User: What is the target?

Advisor: It is a bacterial HicA family toxin, the toxic half of a type II toxin-antitoxin system. The site is a mostly helical surface where hydrophobic side chains lie among charged ones.

User: The target sequence is: MGKVEKVLKKWGTKPTEVSRDEVVNILKRFGFEFDFKKGSHIVVRHTKLINQANFGALGEFTVPTKKGRTVKGFYLKEILVAISIVKGDE

The starting nanobody is: QVQLVESGGGLVRPGGSLRLSCAASGSTSSIDIYGWYRQAPGKQRELVARIIGDDILDYADSVKGRFTISRDNAKNAVYLQMNSLKPEDTAVYYCNANSFSPDFPGYWGQGTQVTVSS

Predicted structure:
């Protein structure tokens, strides 16, 4: 079982929060792009998300962070859905 | 290797119900994501419902509240309960299995026809 698989299975166990760097590193492995706004939010986009429900015409979503360091587990569900879209459309 | 076999399609009147089943065999413990997709003649295949792990659910807006995806890990099966069917739901329905592993190629069943007509 590779490192990416282990992390994603961990996210499925509904942790309270995870490292922001872990989120960014995993999303990079699936080809996501980022716009790092100052403060607590990351804009994440992928061409395969364009015109998908909840991702809009730009194919993007926002990941809030705590002080730029952690992501609350609540937001991992949307991230897992986004990854599943990218995997399912390949 | 994974094989997927769909069943449960058929002809039903508007407002009726069908339950689709997808039996998975082979290396099924590797599967993280099951999905139901559909394709009507002349249209692109589209997502209907997805289950990620045991309980993360993702539905197309057109089926929310009418369709329910579920899985039974003991039987290596995934289901689509379709209620309040409309003529617009007419399509070939495909089961899909995938994994978070980049090396997992994704697998599709052969499809089962659902026809909703008076």
């Amino acid at each position: 079982m590779g490192k990416v698989e282990k992390v994603l299975k961990k996210w499925g166990t509904k942790p309270t929060e995870v490292s922001r760097d872990e989120v960014v590193n995993i999303l990079k492995r699936f080809g996501f792009e980022f716009d790092f706004k100052k403060g607590s939010h990351i804009v994440v986009r992928h061409t395969k998300l364009i015109n998908q429900a909840n991702f809009g015409a730009l194919g993007e979503f926002t990941v809030p962070t705590k002080k730029g360091r952690t992501v609350k587990g609540f937001y991992l569900k949307e991230i897992l859905v986004a990854i599943s879209i990218v995997k399912g459309d390949e | 290797q994974v094989q997927l076999v769909e069943s449960g399609g058929g002809l039903v009147r508007p407002g009726g119900s069908l339950r689709l089943s997808c039996a998975a065999s082979g290396s099924t413990s590797s599967i993280d994501i099951y999905g139901w997709y559909r394709q009507a003649p002349g249209k692109q295949r589209e997502l209907v419902a997805r289950i990620i792990g045991d309980d993360i659910l993702d539905y197309a807006d057109s089926v929310k509240g009418r369709f329910t995806i579920s899985r039974d890990n003991a039987k290596n099966a995934v289901y689509l309960q379709m209620n309040s069917l409309k003529p617009e739901d007419t399509a070939v329905y495909y089961c899909n299995a995938n994994s978070f592993s980049p090396d997992f190629p994704g697998y599709w069943g052969q499809g089962t026809q659902v026809t909703v007509s008076s």

How do we compare designs?

Advisor: Each trial mutates the template, meaning the best nanobody so far, and is compared with it. All structures and outcomes here are computed, with no affinity measured. Numbering runs sequentially along each chain, without an antibody scheme.

User: Trial 1 makes p.Asn98Glu and p.Ser101Tyr in CDR3. Both old residues hydrogen-bond to the target's Lys87, and Ser101 also to its Glu5. What happens?

Advisor: Predicted affinity is much lower. The variant cannot be placed reliably, so its contacts are unknown. The larger side chains may disturb that hydrogen-bond network.

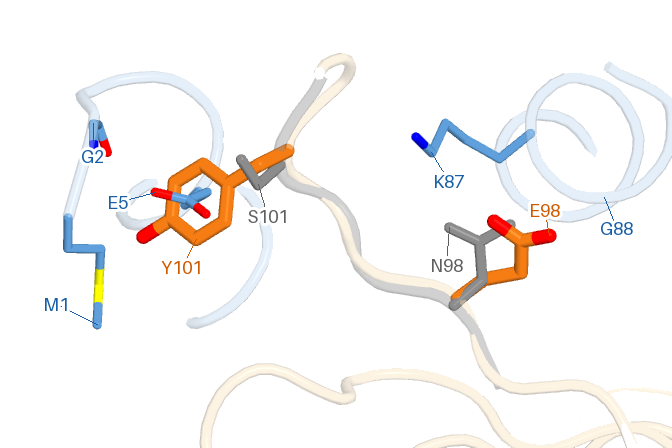
Mutations p.Asn98Glu and p.Ser101Tyr, laid onto the template's pose near target Glu5 and Lys87, with old side chains gray, new ones orange and target residues blue. In every panel, a dashed line is a polar contact in that particular model; the text follows the consensus of the predictions, so the two can differ.

User: Trial 2 combines p.Ser99Asn, p.Pro102Glu and p.Phe104Tyr. Ser99 grazes target Glu5 and Lys87, Pro102 grazes Lys87, and Phe104's backbone hydrogen-bonds to it.

Advisor: This gives much lower predicted affinity and no dependable pose. Removing proline might loosen CDR3, but the mutations cannot be separated.

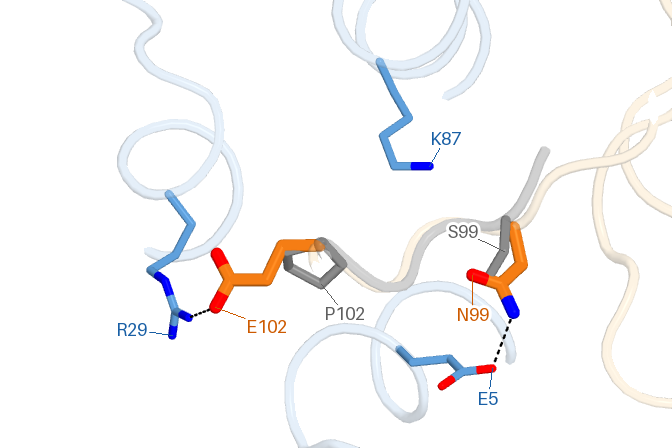
Mutations p.Ser99Asn and p.Pro102Glu near target Glu5, Arg29 and Lys87.

User: What about trial 3, p.Asp58Asn and p.Asn98Leu? Asp58 in CDR2 rests against target Val81, while Asn98 bonds to the backbone of target Lys87.

Advisor: Predicted affinity is essentially unchanged, so the template stays. Asn58 keeps Val81, and Leu98 touches Lys87 without the hydrogen bond. The nanobody's Ser101 and Phe104 lose bonds too, while Ser99 gains one to Lys87. Asn98's bond appears dispensable here.

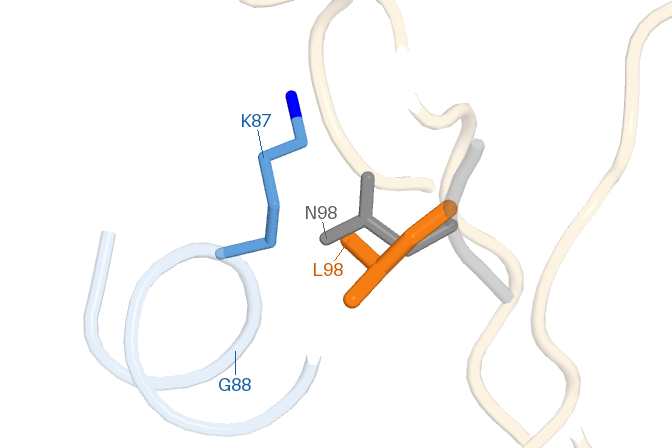
Mutation p.Asn98Leu beside target Lys87 and Gly88.

User: Trial 4 is p.Asn98Lys alone, at that same contact with target Lys87.

Advisor: The result is much lower predicted affinity, with the pose unresolved. Since neutral leucine is tolerated, repulsion between the new lysine and Lys87 is a likely cause.

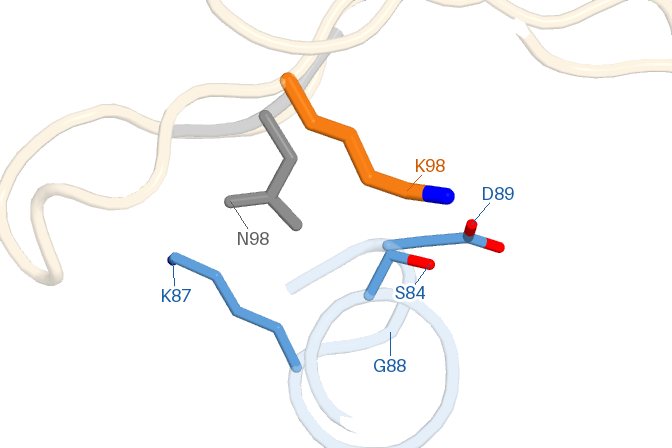
Mutation p.Asn98Lys near target Ser84, Lys87 and Asp89.

User: Trial 5 brings p.Asp32Lys, p.Arg50Tyr and p.Ser101Ala. Asp32 in CDR1 forms a salt bridge with target Lys9, Arg50 in CDR2 lies against target Ser84 and Ile85, and Ser101 bonds to target Glu5 and Lys87.

Advisor: Predicted affinity is far lower, and no trustworthy pose emerges. Reversing the charge facing Lys9 is a plausible culprit, though either companion could contribute.

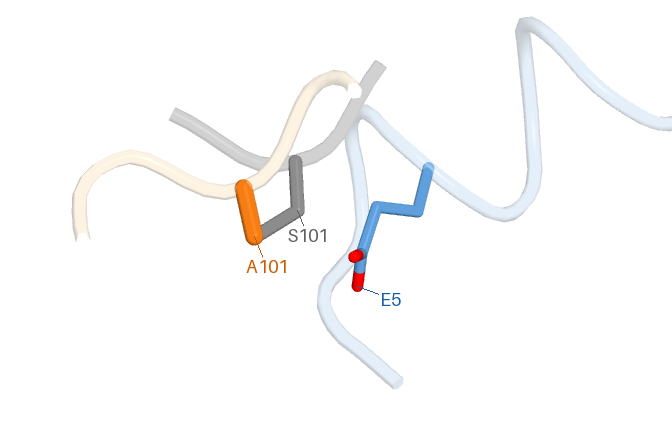
Mutation p.Ser101Ala, laid onto the template's pose beside target Glu5.

User: In trial 6, p.Ile56Trp replaces a CDR2 residue that leans on target Lys77. How does it fare?

Advisor: It has lower predicted affinity and an uncertain placement. Isoleucine can nestle against the hydrocarbon stem of a lysine, and a broad aromatic ring may fit there less well.

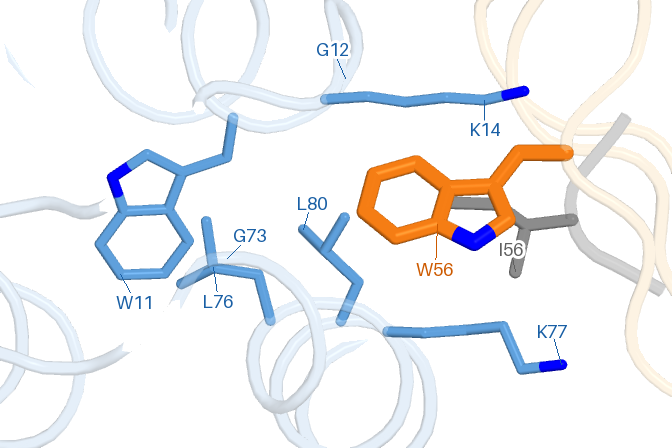
Mutation p.Ile56Trp near target Trp11, Lys14, Lys77 and Leu80.

User: Trial 7 makes p.Asp55Asn, p.Phe100Val and p.Phe104Leu. Asp55 pairs with target Lys14, Phe100 covers target Leu8, Leu80 and Ile83, and Phe104 has its backbone bond to target Lys87.

Advisor: Predicted affinity is lower, without a reliable pose. Asparagine cannot form a salt bridge, and valine offers that hydrophobic patch less surface. Either could matter.

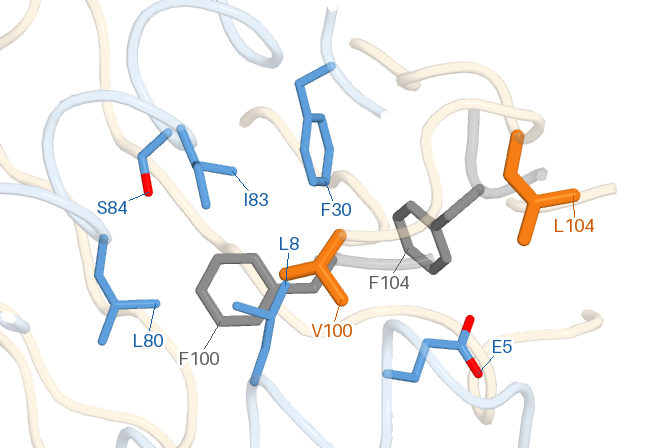
Mutations p.Phe100Val and p.Phe104Leu, with target Leu8, Phe30, Leu80 and Ile83.

User: Trial 8 pairs p.Ile56His, at the contact with target Lys77, and p.Ser101Ala, at the bonds to target Glu5 and Lys87.

Advisor: Together they give much lower predicted affinity, and the binding geometry is unclear. Another ring at 56 may fit poorly, but Ser101's hydroxyl is also gone.

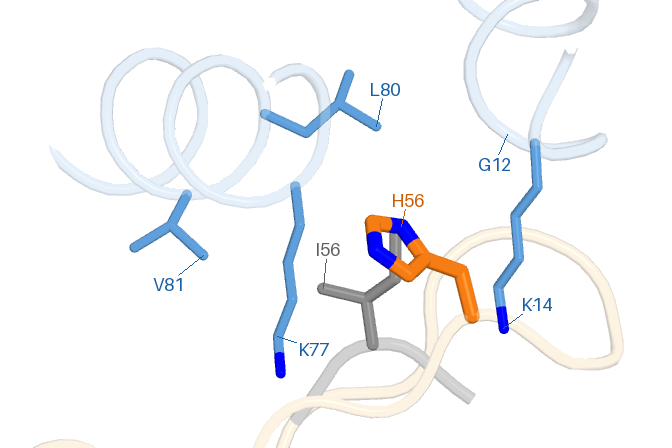
Mutation p.Ile56His near target Lys14, Lys77, Leu80 and Val81.

User: And trial 9, with p.Arg50Tyr, p.Ser99Glu and p.Pro102Trp? Arg50 meets target Ser84 and Ile85, while the other two only brush the target around Lys87.

Advisor: Predicted affinity ends up much lower, with no settled pose. Ser99 and Pro102 may shape the loop despite their light contacts, although position 50 clouds that inference.

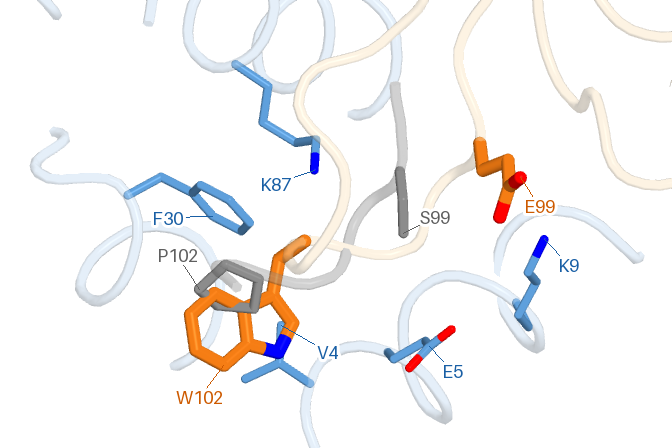
Mutations p.Pro102Trp and p.Ser99Glu near target Val4, Glu5, Phe30 and Lys87.

User: Trial 10 tries p.Arg50Phe and p.Ser101Asp. Arg50 again starts against target Ser84 and Ile85, and Ser101 bonded to target Glu5 and Lys87.

Advisor: Predicted affinity is higher, and this becomes the template. Phe50 only skims target Val81. Asp101 keeps the backbone bond to Lys87 but puts a like charge near Glu5. In the framework, Leu47 now meets target Ile85 and Arg45 bonds to target Gln52. Those additions may help, but the mutated residues' own contacts do not explain the gain.

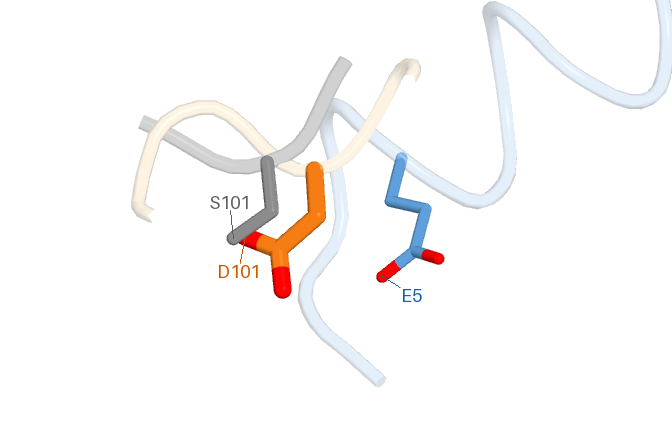
Mutation p.Ser101Asp beside target Glu5.

User: Trial 11 is p.Ser99Asp with p.Pro102Ala. Ser99 lightly contacts target Glu5 and Lys87, and Pro102 now touches target Val4 and bonds to Lys87 through its backbone.

Advisor: Much lower predicted affinity follows, and the pose is unreliable. The loop may need proline's rigidity, or another acid near Glu5 may be unwelcome. These positions always change together, leaving the cause open.

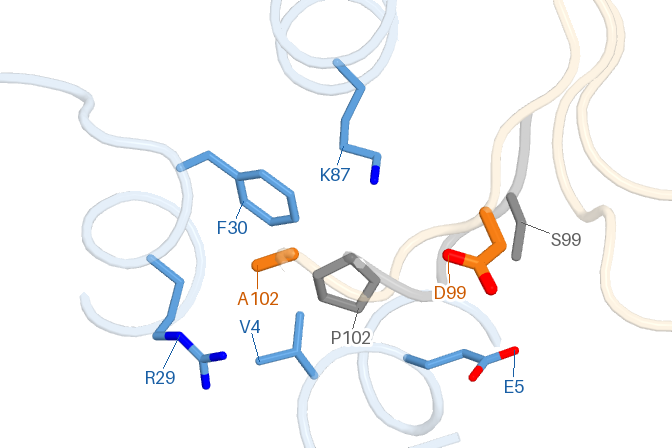
Mutations p.Pro102Ala and p.Ser99Asp near target Val4, Glu5 and Lys87.

User: Trial 12 makes p.Asp58Gly, p.Asn98His and p.Phe100His. On the target, Asp58 now touches Lys77, Asn98 bonds to Lys87, and Phe100 contacts Glu5, Leu8, Lys9 and Leu80.

Advisor: Predicted affinity is far lower, with no credible placement. A polar histidine probably suits the leucines less than phenylalanine does, though it is not tested alone.

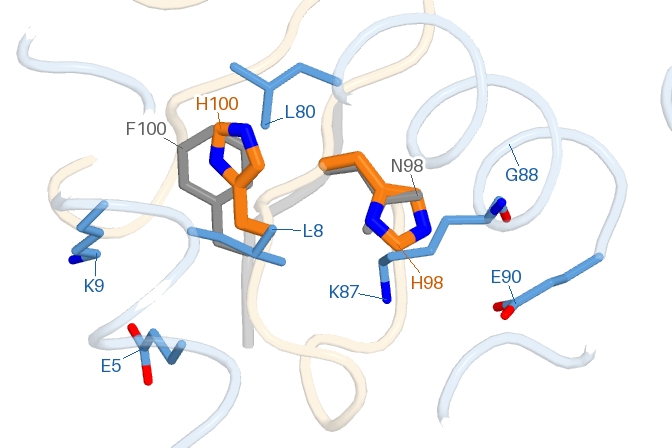
Mutations p.Phe100His and p.Asn98His, laid onto the template's pose near target Leu8, Leu80 and Lys87.

User: What does trial 13 do, with p.Ile52Glu, p.Asp58Ser and p.Phe104Val? The old residues contact target Leu80, Lys77 and Lys87, respectively.

Advisor: It lowers predicted affinity. Glu52 only grazes target Gly12 and Leu80, Ser58 meets target Val81, and Val104 keeps the backbone bond. The nanobody's Asp55 gains a salt bridge to Lys77, but Ile56 loses that residue and Asn98 loses its bond to Lys87. Putting a charge beside hydrophobic Leu80 may be the main cost.

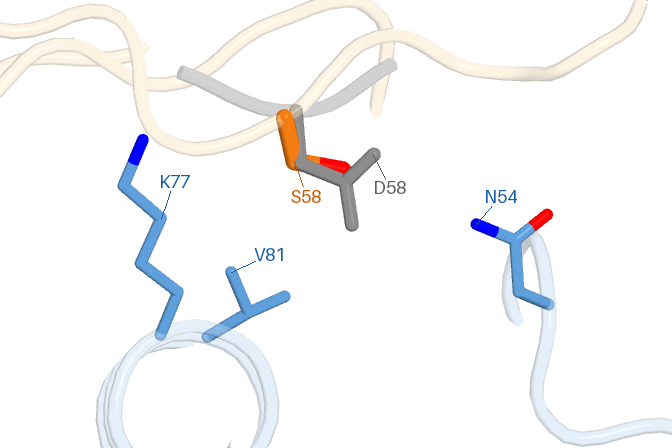
Mutation p.Asp58Ser near target Asn54, Lys77 and Val81.

User: Trial 14 is p.Gly53Phe, at a CDR2 position with no consistent target contact.

Advisor: Predicted affinity is much higher, making this the new template. Phe53 settles against target Leu8, Lys9, Gly12 and Leu80. The pose shifts, with Phe100 regaining target Ile83 and Ile52 giving up Leu80. The ring probably fills a hydrophobic hollow left by Gly12's lack of a side chain.

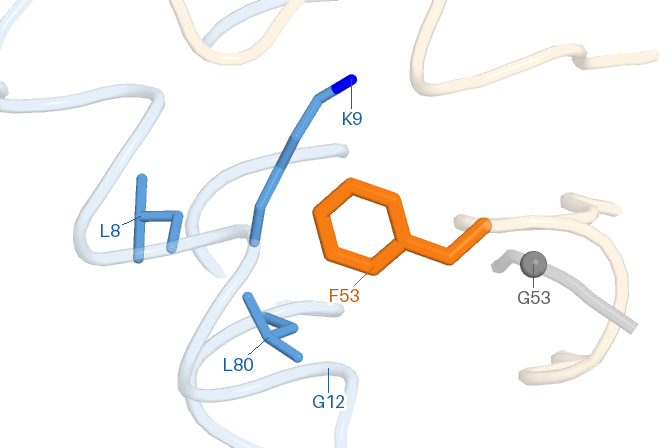
Mutation p.Gly53Phe with target Leu8, Lys9, Gly12 and Leu80.

User: Trial 15, p.Phe53Tyr, adds a hydroxyl to that ring between target Leu8, Lys9, Gly12 and Leu80.

Advisor: The variant has lower predicted affinity. Tyr53 hydrogen-bonds to the backbone of Leu8 and Lys9 but loses Leu80, and the nanobody's Pro102 loses its bond to target Lys87. The new bonds apparently do not repay burying a polar group and giving up hydrophobic contact.

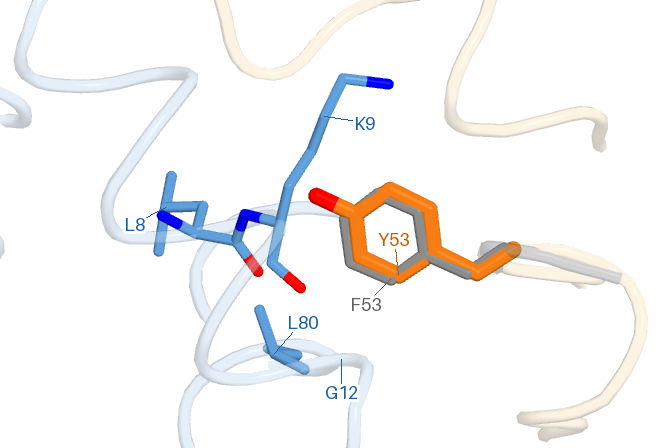
Mutation p.Phe53Tyr with target Leu8, Lys9, Gly12 and Leu80.

User: Trial 16 combines p.Asp32Phe and p.Phe53Trp. Asp32 touches target Glu5 and pairs with target Lys9, and Phe53 occupies the hollow.

Advisor: Predicted affinity is much lower. Trp53 keeps phenylalanine's partners, while Phe32 merely brushes target Met1 and Glu5. That points toward the lost salt bridge, although tryptophan's bulk could also hurt.

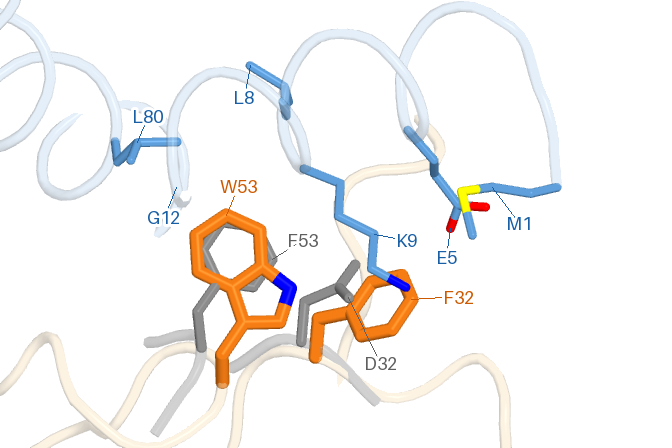
Mutations p.Phe53Trp and p.Asp32Phe near target Glu5, Leu8, Lys9 and Leu80.

User: Trial 17 makes p.Phe50Lys, p.Asp58Tyr and p.Asn98Asp. On the target, Phe50 now lies against Ser84 and Ile85, Asp58 touches Val81, and Asn98 hydrogen-bonds to Lys87.

Advisor: These give higher predicted affinity, and all three enter the template. Lys50 keeps the same neighbors. Tyr58 spans Val81, Ile85 and the target's loop residue Ala53, hydrogen-bonding to that alanine's backbone. Framework Asp61 also reaches Ala53, and Asp98 forms a salt bridge with Lys87. Wider coverage and complementary charge are both plausible reasons, and neither is isolated.

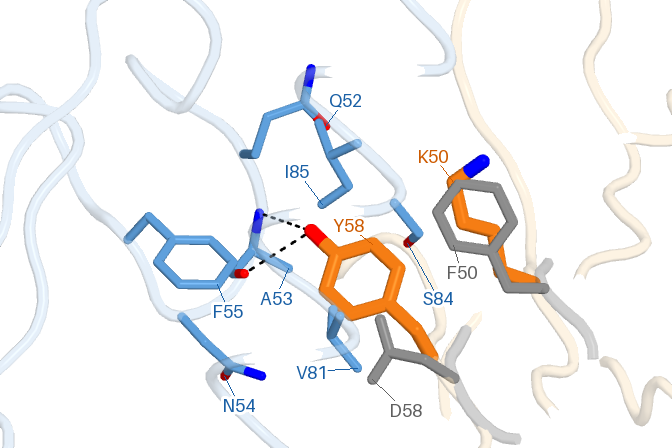
Mutations p.Asp58Tyr and p.Phe50Lys near target Ala53, Val81, Ser84 and Ile85.

User: Trial 18 brings p.Tyr58Ile, p.Ser99Gln and p.Asp101Glu. Tyr58 holds target Ala53, Val81 and Ile85, Ser99's backbone bonds to target Lys87, and Asp101 sits near target Glu5.

Advisor: Predicted affinity comes out far lower. Gln99 gains a hydrogen bond to Glu5, and Glu101 bonds to the backbone of target Gly2 and Lys3. Ile58, however, keeps only Val81, and framework Leu47 and Asp61 lose their contacts. The losses on that side probably outweigh the new bonds.

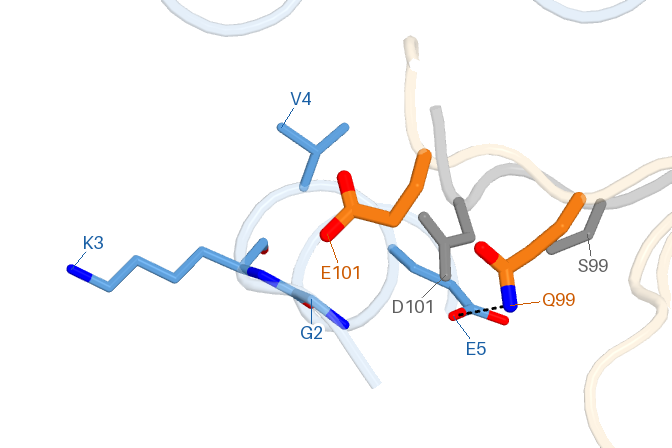
Mutations p.Asp101Glu and p.Ser99Gln with target Gly2, Lys3, Val4 and Glu5.

User: Trial 19 is p.Asp32Gly, p.Tyr58Thr and p.Phe100Pro. Asp32 pairs with target Lys9, Tyr58 spans target Ala53, Val81 and Ile85, and Phe100 covers target Leu8, Leu80, Ile83 and Ser84.

Advisor: The outcome is much lower predicted affinity. Gly32 has no lasting contact, Thr58 retains only Val81, and Pro100 only Leu8. The Leu47 and Asp61 contacts vanish again. The salt bridge and both aromatic patches suffer together, so each may contribute.

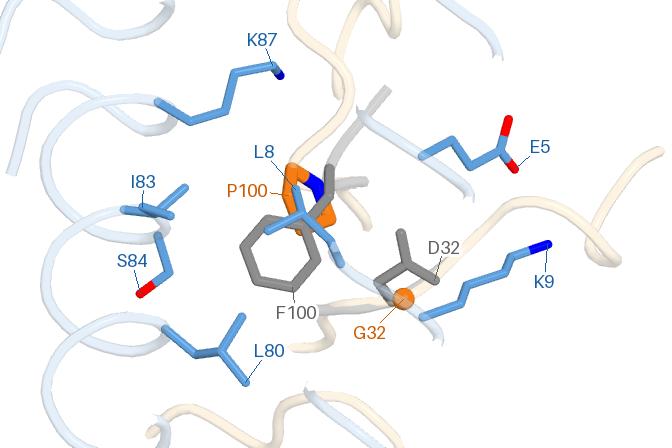
Mutations p.Phe100Pro and p.Asp32Gly near target Leu8, Lys9, Leu80 and Ile83.

User: Which design is best overall?

Advisor: The template from trial 17 is. Relative to the start it carries p.Arg50Lys, p.Gly53Phe, p.Asp58Tyr, p.Asn98Asp and p.Ser101Asp, with much higher predicted affinity and a confidently modelled interface.

Its sequence is: QVQLVESGGGLVRPGGSLRLSCAASGSTSSIDIYGWYRQAPGKQRELVAKIIFDDILYYADSVKGRFTISRDNAKNAVYLQMNSLKPEDTAVYYCNADSFDPDFPGYWGQGTQVTVSS

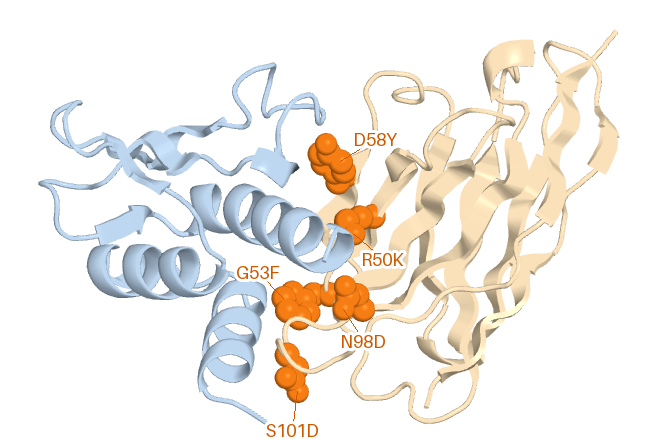
The final complex, with the target pale blue, the nanobody pale orange and side chains that differ from the start as orange spheres.

User: What does this target want from a binder?

Advisor: The predictions favor aromatic rings over its hydrophobic surface. The clearest case is the binder's Phe53, against target Leu8, Gly12 and Leu80. With support only from combined mutations, they also favor Phe100 over target Leu8, Leu80 and Ile83, and Tyr58 reaching from target Val81 and Ile85 to the Ala53 backbone. Isoleucine suits binder positions 52 and 56, while position 50 accepts lysine or phenylalanine.

Around that core, the favored design sets aspartates against the target's lysines: Asp32 with Lys9, Asp55 with Lys14 and Asp98 with Lys87. CDR3 also holds Lys87 through its backbone, and keeping Ser99 and Pro102 looks safest.

The predictions disfavor lysine at binder position 98, tryptophan at 56 and tyrosine at 53. Less directly, they argue against removing Asp32 or shrinking the rings at 58 and 100. Extra hydrogen bonds do not appear to make up for lost hydrophobic contact.